# A nanobody against a GTP cyclohydrolase 1 type 2 homolog

The target was a GTP cyclohydrolase 1 type 2 homolog from Bacillota, and the sequence used may be a single domain of it. The site was mostly helical, formed by two neighbouring helices with a stretch of strand alongside. All structures and effects described here were computed, and none was confirmed by experiment.

Target sequence: MKITSILNYLDTIAPLDKCVQQDNIGLIIKGKENIARVAVCLDLTKEAAEYSILSKADLLITHHPVIYEPLYKIESDELIAVISNSIGVICLHTNYDTARLNDVLAQKCFISNTQEIFYENGISLGRTGITEKMSFYDYINKVKTNLDIDKVKITGKIPNKVSKVAVCTGSSGSFADSIKSLDADVFITGELKYDVIKSIAFKGPVIVELGHYESEECFIDDIASLLNEEFPSLDVLKFKKRISSYI

Starting nanobody: EVQLQASGGGLVQAGGSLRLSCAASGSTSNIPSMAWYRQSPGKERELVAKSLGNWLYYADSVKGRFTISNDAAKNTVDLQMNSLKPEDTAVYYCNAILLDLIPGEADFEYVWGQGTQVTVSS

The predicted pose of the binder on its target:
């Protein structure tokens, strides 16, 4: 499979020009032109690079940028390792958040009739909608089971019943003012810094933090499924490893 | 089961050379990652050199003096140590990373060899 065919497909499902300002996405590291095996993960970590090399992947697809700022020096072991093994790297970041990821998270959270919320640079980074009416604890346990999450962080006044739910993958702190005014019972996100939590606690929906990685892990299955459907001859591998644990 | 055997240690004068070998046995075909670690008395084990596919890593303290290489004739991964210094005195261990390709989850298994003593006299 040619890398250009994969890039063109990815651009159709998550247009690269539909992203936040200065988002470093698309083909970031040029590698092999002919692709038989793809690895998918959230981040280019040391372990993700090792996985890609040991599994003999030709291409790595990440959700988070592998180069955030222009580099004068390439000193990252992970970058050097993938470059040295001719492994290309494609990043699908906020273009994927707006095109698919928040819809996927919403579906995993049992949210239907979704509408776009939280705009940046003309693109939506969140979804709001409705779920079957149930108790807060029953709802959250259903979500935790479906996402395979052991613990979540809850801030604010816990509602008796839940039916309106909003989601935003990853870090949603830039939308603090919008979170306060949400017409929702529950807001589900990856993470918020303490200063943001302090400023919005008890002023809008109850806030449920899944963890940054945990809120975006569904990226891996979604991309792998799409690639397997479009390119049946492609061998698509998934690298899932949560960096943090709770005791 | 993969087993590693490190050899080639010994006593050498400062400025001298040694070649360490790590032989792998068991289901060893195509082990893409081998590493050399060392542990000096009273210190933690440190990574010295690593081969990961086409990528070679060296700790700053050994860069330019040590070379990791594959010896296909002997089915070993070797560490050539040149211009040895007294601070290179340590027990040297080889390590391999085994990858279990389980759909939806990666699992690494580390296999360690027995150590080999390197002593560099001043």
């Amino acid at each position: 499979m040619k890398i250009t065919s994969i890039l063109n497909y990815l651009d159709t499902i998550a247009p690269l020009d539909k992203c936040v300002q200065q988002d470093n996405i698309g083909l970031i590291i040029k590698g092999k032109e002919n692709i038989a095996r793809v690895a998918v993960c959230l981040d280019l970590t040391k372990e993700a690079a090792e996985y890609s090399i040991l599994s003999k992947a030709d291409l790595l697809i990440t959700h988070h940028p592998v180069i955030y700022e222009p580099l004068y020096k390439i000193e990252s072991d992970e970058l050097i390792a993938v470059i040295s093994n001719s492994i290309g790297v494609i990043c699908l970041h906020t273009n994927y958040d707006t095109a698919r990821l928040n819809d996927v998270l919403a579906q995993k959270c049992f949210i239907s009739n979704t509408q776009e919320i939280f705009y940046e640079n003309g693109i939506s980074l969140g979804r709001t909608g409705i779920t079957e009416k149930m108790s807060f604890y029953d709802y959250i346990n259903k979500v935790k089971t479906n996402l395979d999450i052991d613990k979540v962080k809850i801030t604010g006044k816990i509602p008796n019943k839940v039916s309106k739910v909003a989601v935003c993958t990853g870090s949603s702190g830039s939308f603090a003012d919008s979170i306060k005014s949400l017409d929702a019972d529950v807001f589900i996100t990856g993470e918020l810094k303490y200063d943001v939590i302090k400023s919005i606690a008890f002023k809008g929906p109850v806030i449920v933090e899944l963890g940054h990685y945990e809120s975006e892990e569904c990226f891996i299955d979604d991309i792998a499924s799409l690639l397997n459907e479009e390119f049946p001859s492609l061998d698509v591998l998934k690298f899932k490893k949560r960096i943090s644990s709770y005791i | 089961e993969v087993q590693l055997q490190a050899s080639g240690g010994g006593l050498v004068q400062a400025g001298g050379s040694l070649r360490l070998s790590c032989a792998a046995s068991g289901s060893t075909s195509n082990i893409p990652s081998m590493a050399w670690y060392r542990q000096s008395p009273g210190k933690e084990r440190e990574l010295v050199a690593k081969s990961l596919g086409n990528w070679l890593y060296y700790a700053d303290s050994v860069k330019g003096r040590f070379t990791i290489s594959n010896d296909a004739a002997k089915n070993t991964v070797d560490l050539q140590m040149n211009s040895l210094k007294p601070e290179d005195t340590a027990v040297y261990y080889c390590n391999a990373i085994l990858l279990d390709l389980i759909p939806g989850e990666a699992d690494f298994e580390y296999v360690w060899g027995q150590g080999t003593q390197v002593t560099v006299s001043s």

Residues are numbered sequentially along each chain, without an antibody numbering scheme. Every mutation was in the nanobody, and each mutant was made from and compared with the parent, meaning the best design up to that point.

In the starting model, the binder's P32, L52, I97 and L99 gathered around target L54, while its L99, L101, A106 and F108 lay against target Y51. Binder K50 formed a salt bridge with target E50, and binder W55 rested on the second helix, between target D77 and S84.

## CDR contacts along the helices

The mutant carrying N30K in CDR1 and L99P in CDR3 scored below the parent. Binder N30 had made no lasting contact, whereas L99 had lain against the target's Y51, L54 and S55. The mutant could not be placed on the target with confidence. Proline shortens the side chain and restricts the backbone, making L99P the likelier cause, but the two mutations were not separated.

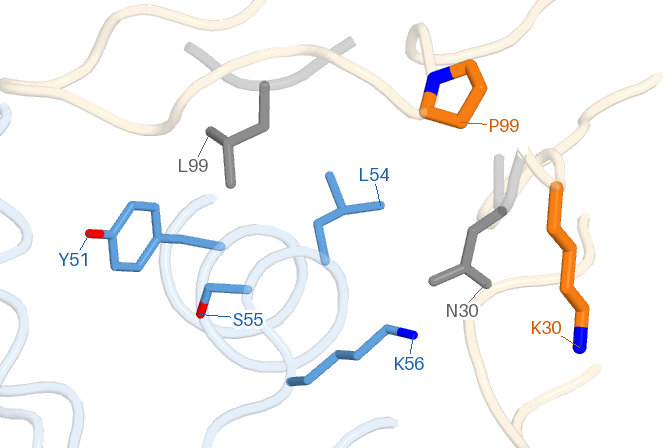
L99P and N30K, with the mutant laid onto the parent's pose near target Y51, L54, S55 and K56; old side chains are gray, new ones orange and target residues blue. The close-ups each come from a single predicted structure, whose polar contacts are dashed; the text follows the consensus of the predictions, so the two can differ.

Two CDR3 tyrosines, L99Y and F108Y, were together predicted to weaken binding. Binder F108 had sat against target E47, E50 and Y51, sharing the last of these with L99. No reliable arrangement of the complex emerged. A larger ring at 99 or an added hydroxyl at 108 may have been hard to accommodate on this shared surface.

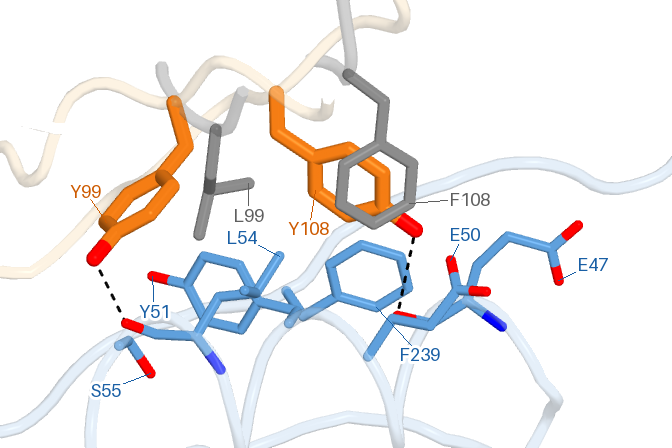
F108Y and L99Y with target E47, E50, Y51, L54, S55 and F239.

Pairing N54R in CDR2 with G104L in CDR3 gave a mutant that scored below the parent. Binder N54 had made a backbone hydrogen bond to target N85, and G104 had only grazed target K238 and K240. The mutant's position was uncertain, leaving no new contacts to interpret. Both mutations added bulk, and either could have disturbed its loop.

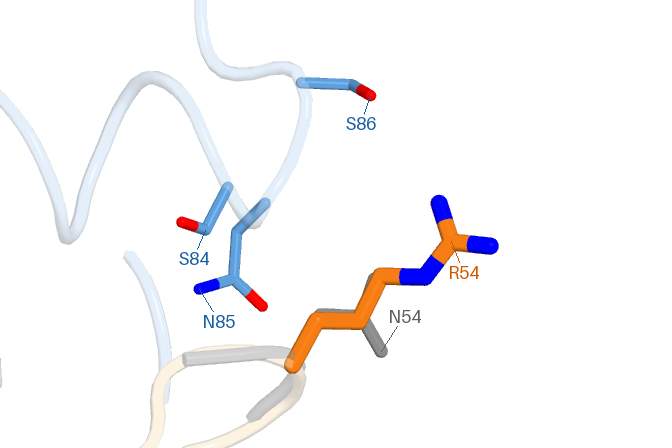
N54R with target S84, N85 and S86.

L52D with N54Y, both in CDR2, was predicted to weaken binding. Binder L52 had nestled against the target's E50, I53 and L54, and like N54 it had hydrogen bonded through its backbone to target N85. This mutant also lacked a dependable binding mode. Aspartate would bring a negative charge next to a greasy patch and a glutamate, although the tyrosine may have contributed too.

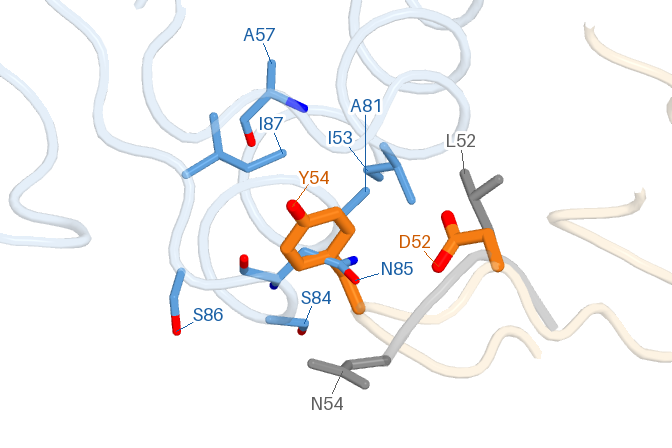
L52D and N54Y, with the mutant laid onto the parent's pose near target I53, A57, A81, S84, N85, S86 and I87.

L52Q on its own scored below the parent. The leucine's contacts with target E50, I53 and L54 gave way to a complex that could not be modelled convincingly. Since a neutral amide was enough to do this, the position probably needed a hydrophobic side chain, and charge was unlikely to be the whole problem with aspartate.

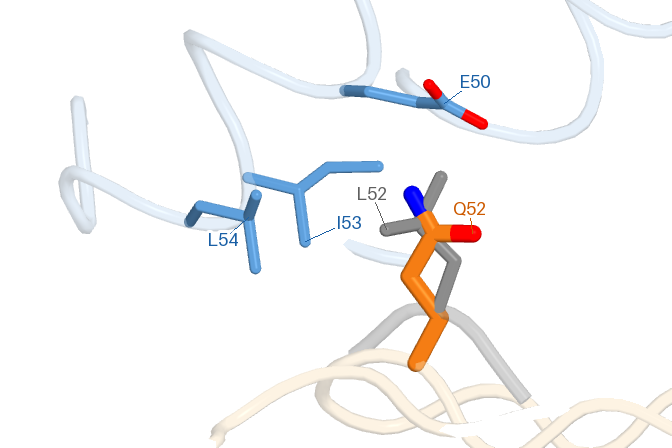
L52Q with target E50, I53 and L54.

The CDR3 mutation F108K was predicted to weaken binding. Lysine might have paired with target E47 or E50, both of which the phenylalanine had touched, but the mutant found no trustworthy placement. The ring's broad nonpolar contact, which included target Y51, seems to have been worth more than a complementary charge.

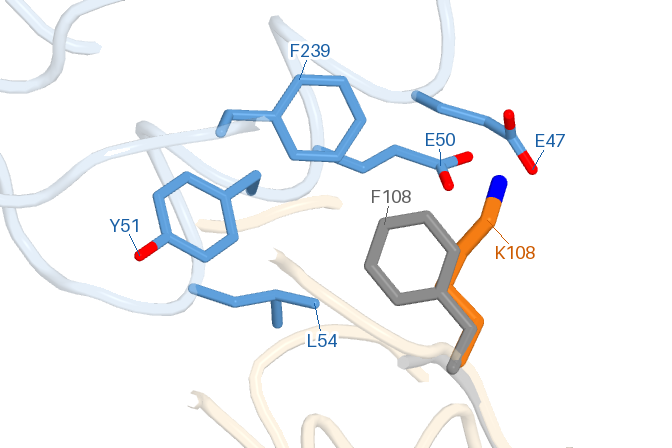
F108K, with the mutant laid onto the parent's pose near target E47, E50, Y51, L54 and F239.

## CDR3 beside target Y51

A mutant with N30D in CDR1 and A106G in CDR3 scored level with the parent, and neither mutation was kept. The new aspartate just brushed target K56. Binder A106 had rested on target Y51 and F239, while glycine made only faint contact with these and K238. Binder F108 picked up target L54 and F239, which may have offset the missing methyl group.

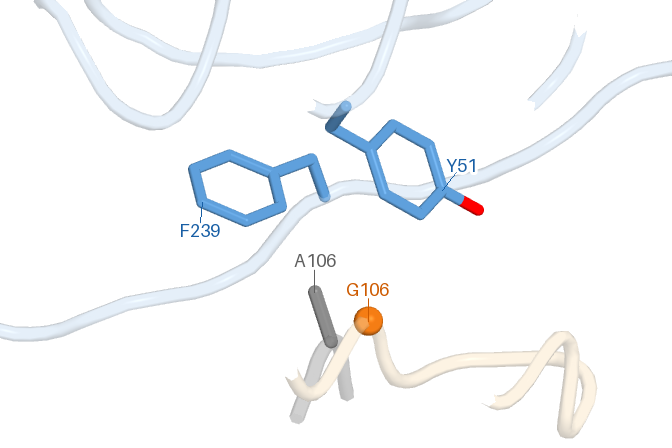
A106G with target Y51 and F239.

A106V scored above the parent and was carried forward. Valine kept the contact with target Y51 and gave up the one with F239, while binder F108 gained target L54. The glycine mutant had gained that L54 contact too without any benefit, so the advantage plausibly also came from a compact, branched side chain fitting against the tyrosine ring.

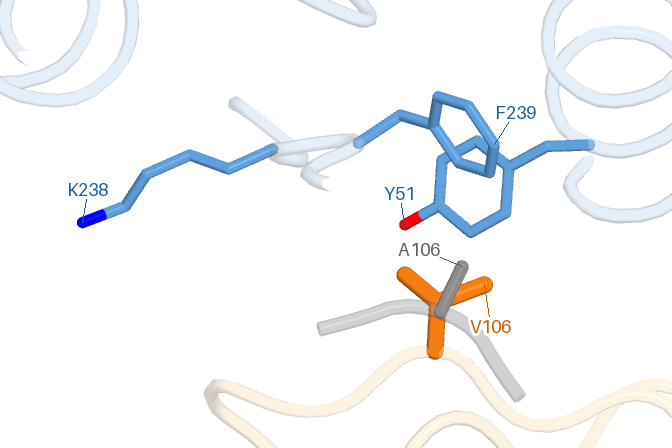
A106V with target Y51, K238 and F239.

At the same position, V106M was predicted to weaken binding. Methionine reached both Y51 and F239 of the target, but binder F108 lost its contact with target L54. The longer, more flexible side chain may have nudged the loop away from its fit on the helix. Touching more target residues from this position brought no advantage.

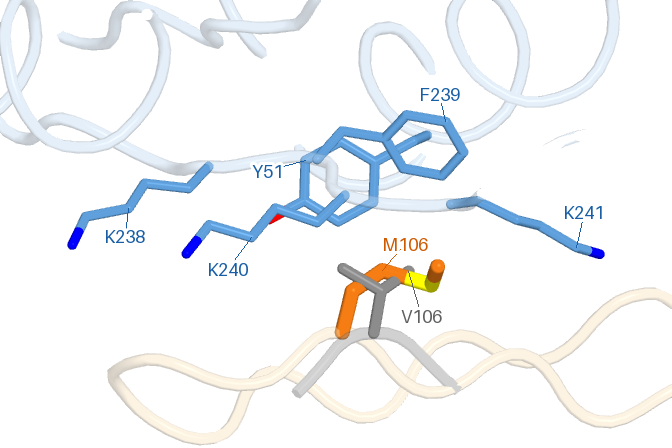
V106M with target Y51, K238, F239, K240 and K241.

## The surface from target L54 to N85

With P32V in CDR1 and W55Y in CDR2, the mutant scored far above the parent and replaced it. Binder V32 touched target L54, as proline had. Binder Y55 retained the tryptophan's contacts with target D77, I80 and A81, let go of S84, and added a hydrogen bond to D77. Tyrosine suits such a surface because its ring covers nonpolar side chains while its hydroxyl can reach a carboxylate.

The rest of the interface shifted as well. Binder N54 settled against target S84, L101 gained target R37 and L237, and L99 left target Y51 and L54. The new hydrogen bond is an attractive explanation, but neither mutation was tried alone, so the gain belonged to the pair.

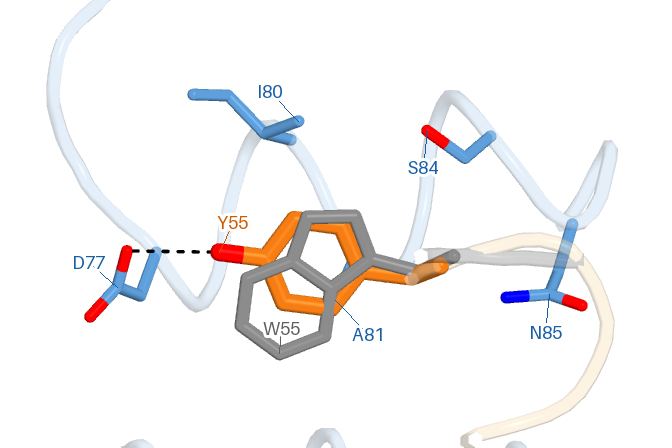
W55Y with target D77, I80, A81, S84 and N85.

G53S in CDR2 scored below the new parent. Glycine had barely reached target I53 and N85, and serine added a hydrogen bond to N85, so the contacts did not explain the result. The turn may have depended on a backbone shape that glycine adopts more easily.

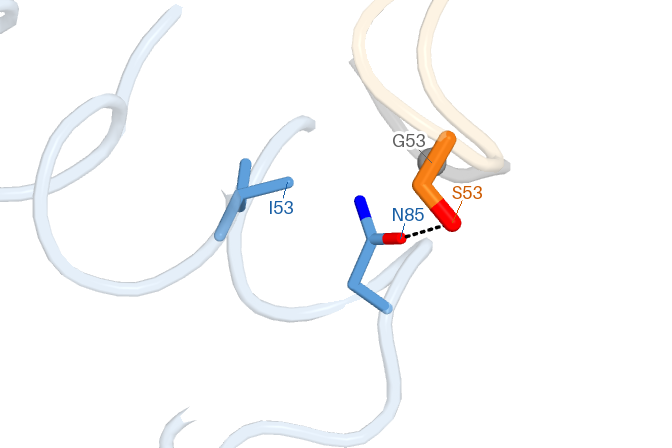
G53S with target I53 and N85.

Predicted binding weakened with F108H in CDR3. By this stage the phenylalanine lay against target Y51, L54 and S55. Histidine held the first two and hydrogen bonded to the backbone of L54, but lost S55, and binder L101 came away from target L237. As with lysine, a more polar side chain appeared to be a poor substitute for the phenyl ring.

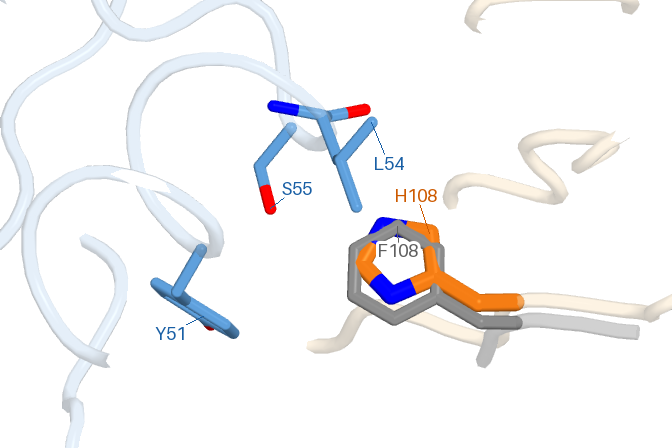
F108H with target Y51, L54 and S55.

## The edges near target K46 and D235

Y57D in CDR2 and G104N in CDR3 were together predicted to strengthen binding, and this mutant became the parent. Binder Y57 had only skimmed target D77, whereas aspartate formed a salt bridge with target K46. Binder N104 preserved the backbone hydrogen bond that glycine had by then made to target D235, and its side chain added one to the backbone of V236. Each mutation supplied a polar partner for a group at the edge of the site, though their separate shares remained unknown.

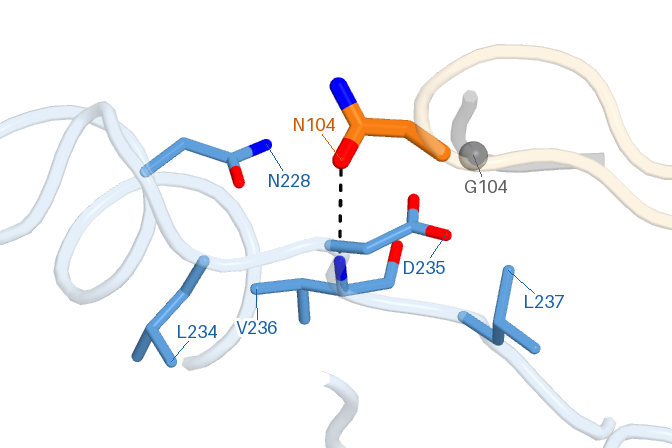
G104N with target N228, L234, D235, V236 and L237.

The CDR3 mutation P103S scored below the parent. Proline had made only slight contact with target D235, and serine made no steady contact at all. The larger changes were nearby: binder N104 lost both hydrogen bonds, and L101 lost target R37. Proline probably held the loop in the shape those contacts required.

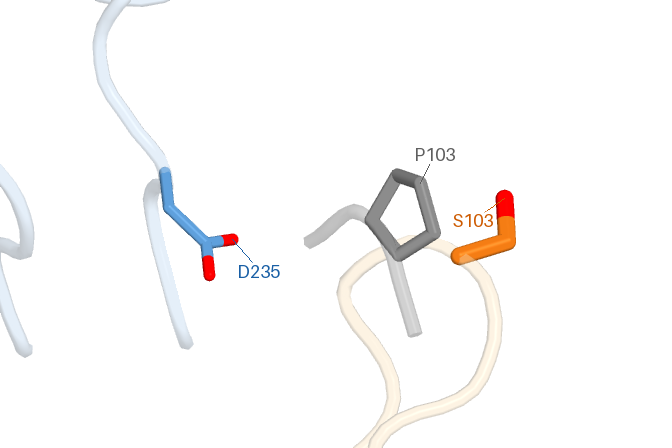
P103S with target D235.

E105N with Y110E, both in CDR3, left predicted binding essentially unchanged and was not kept. Binder E105 had lightly touched target D235 and L237, and asparagine brushed only L237. Position 110 had no consistent target contact with either side chain, so the result fitted two peripheral positions.

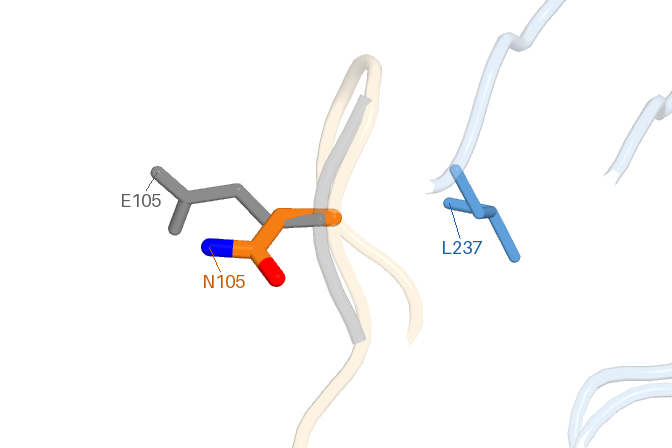
E105N with target L237.

## The assembled interface

The best design carried P32V, W55Y, Y57D, G104N and A106V. It scored far above the starting nanobody, and its interface was predicted with confidence.

Final nanobody: EVQLQASGGGLVQAGGSLRLSCAASGSTSNIVSMAWYRQSPGKERELVAKSLGNYLDYADSVKGRFTISNDAAKNTVDLQMNSLKPEDTAVYYCNAILLDLIPNEVDFEYVWGQGTQVTVSS

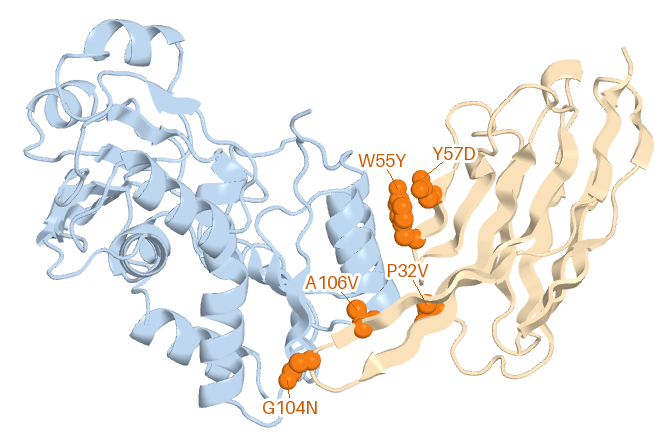
The whole final complex, with the target pale blue, the binder pale orange and side chains that differ from the start as orange spheres.

## What the target wants from a binder

The predictions favored nonpolar cover for the target's Y51, I53 and L54. That meant leucine at binder position 52, phenylalanine at 108 and a compact valine at 106, with V32 and L99 alongside. Around this core, the favored design matched polar groups to specific partners: binder K50 to target E50, D57 to K46, the Y55 hydroxyl to D77, and N104 to D235 and V236. The backbones of binder L52 and N54 held target N85. Of these residues, V32 and Y55 were supported only as a pair, as were D57 and N104.

The predictions disfavored polar or charged replacements at binder 52 and 108, a long methionine at 106, and serine in place of G53 or P103, which probably shaped their loops. Mutants with proline or tyrosine at 99, arginine or tyrosine at 54, or leucine at 104 also scored lower, though always with a second mutation present. An added hydrogen bond was not enough by itself when it came at the apparent expense of nonpolar contact or loop shape.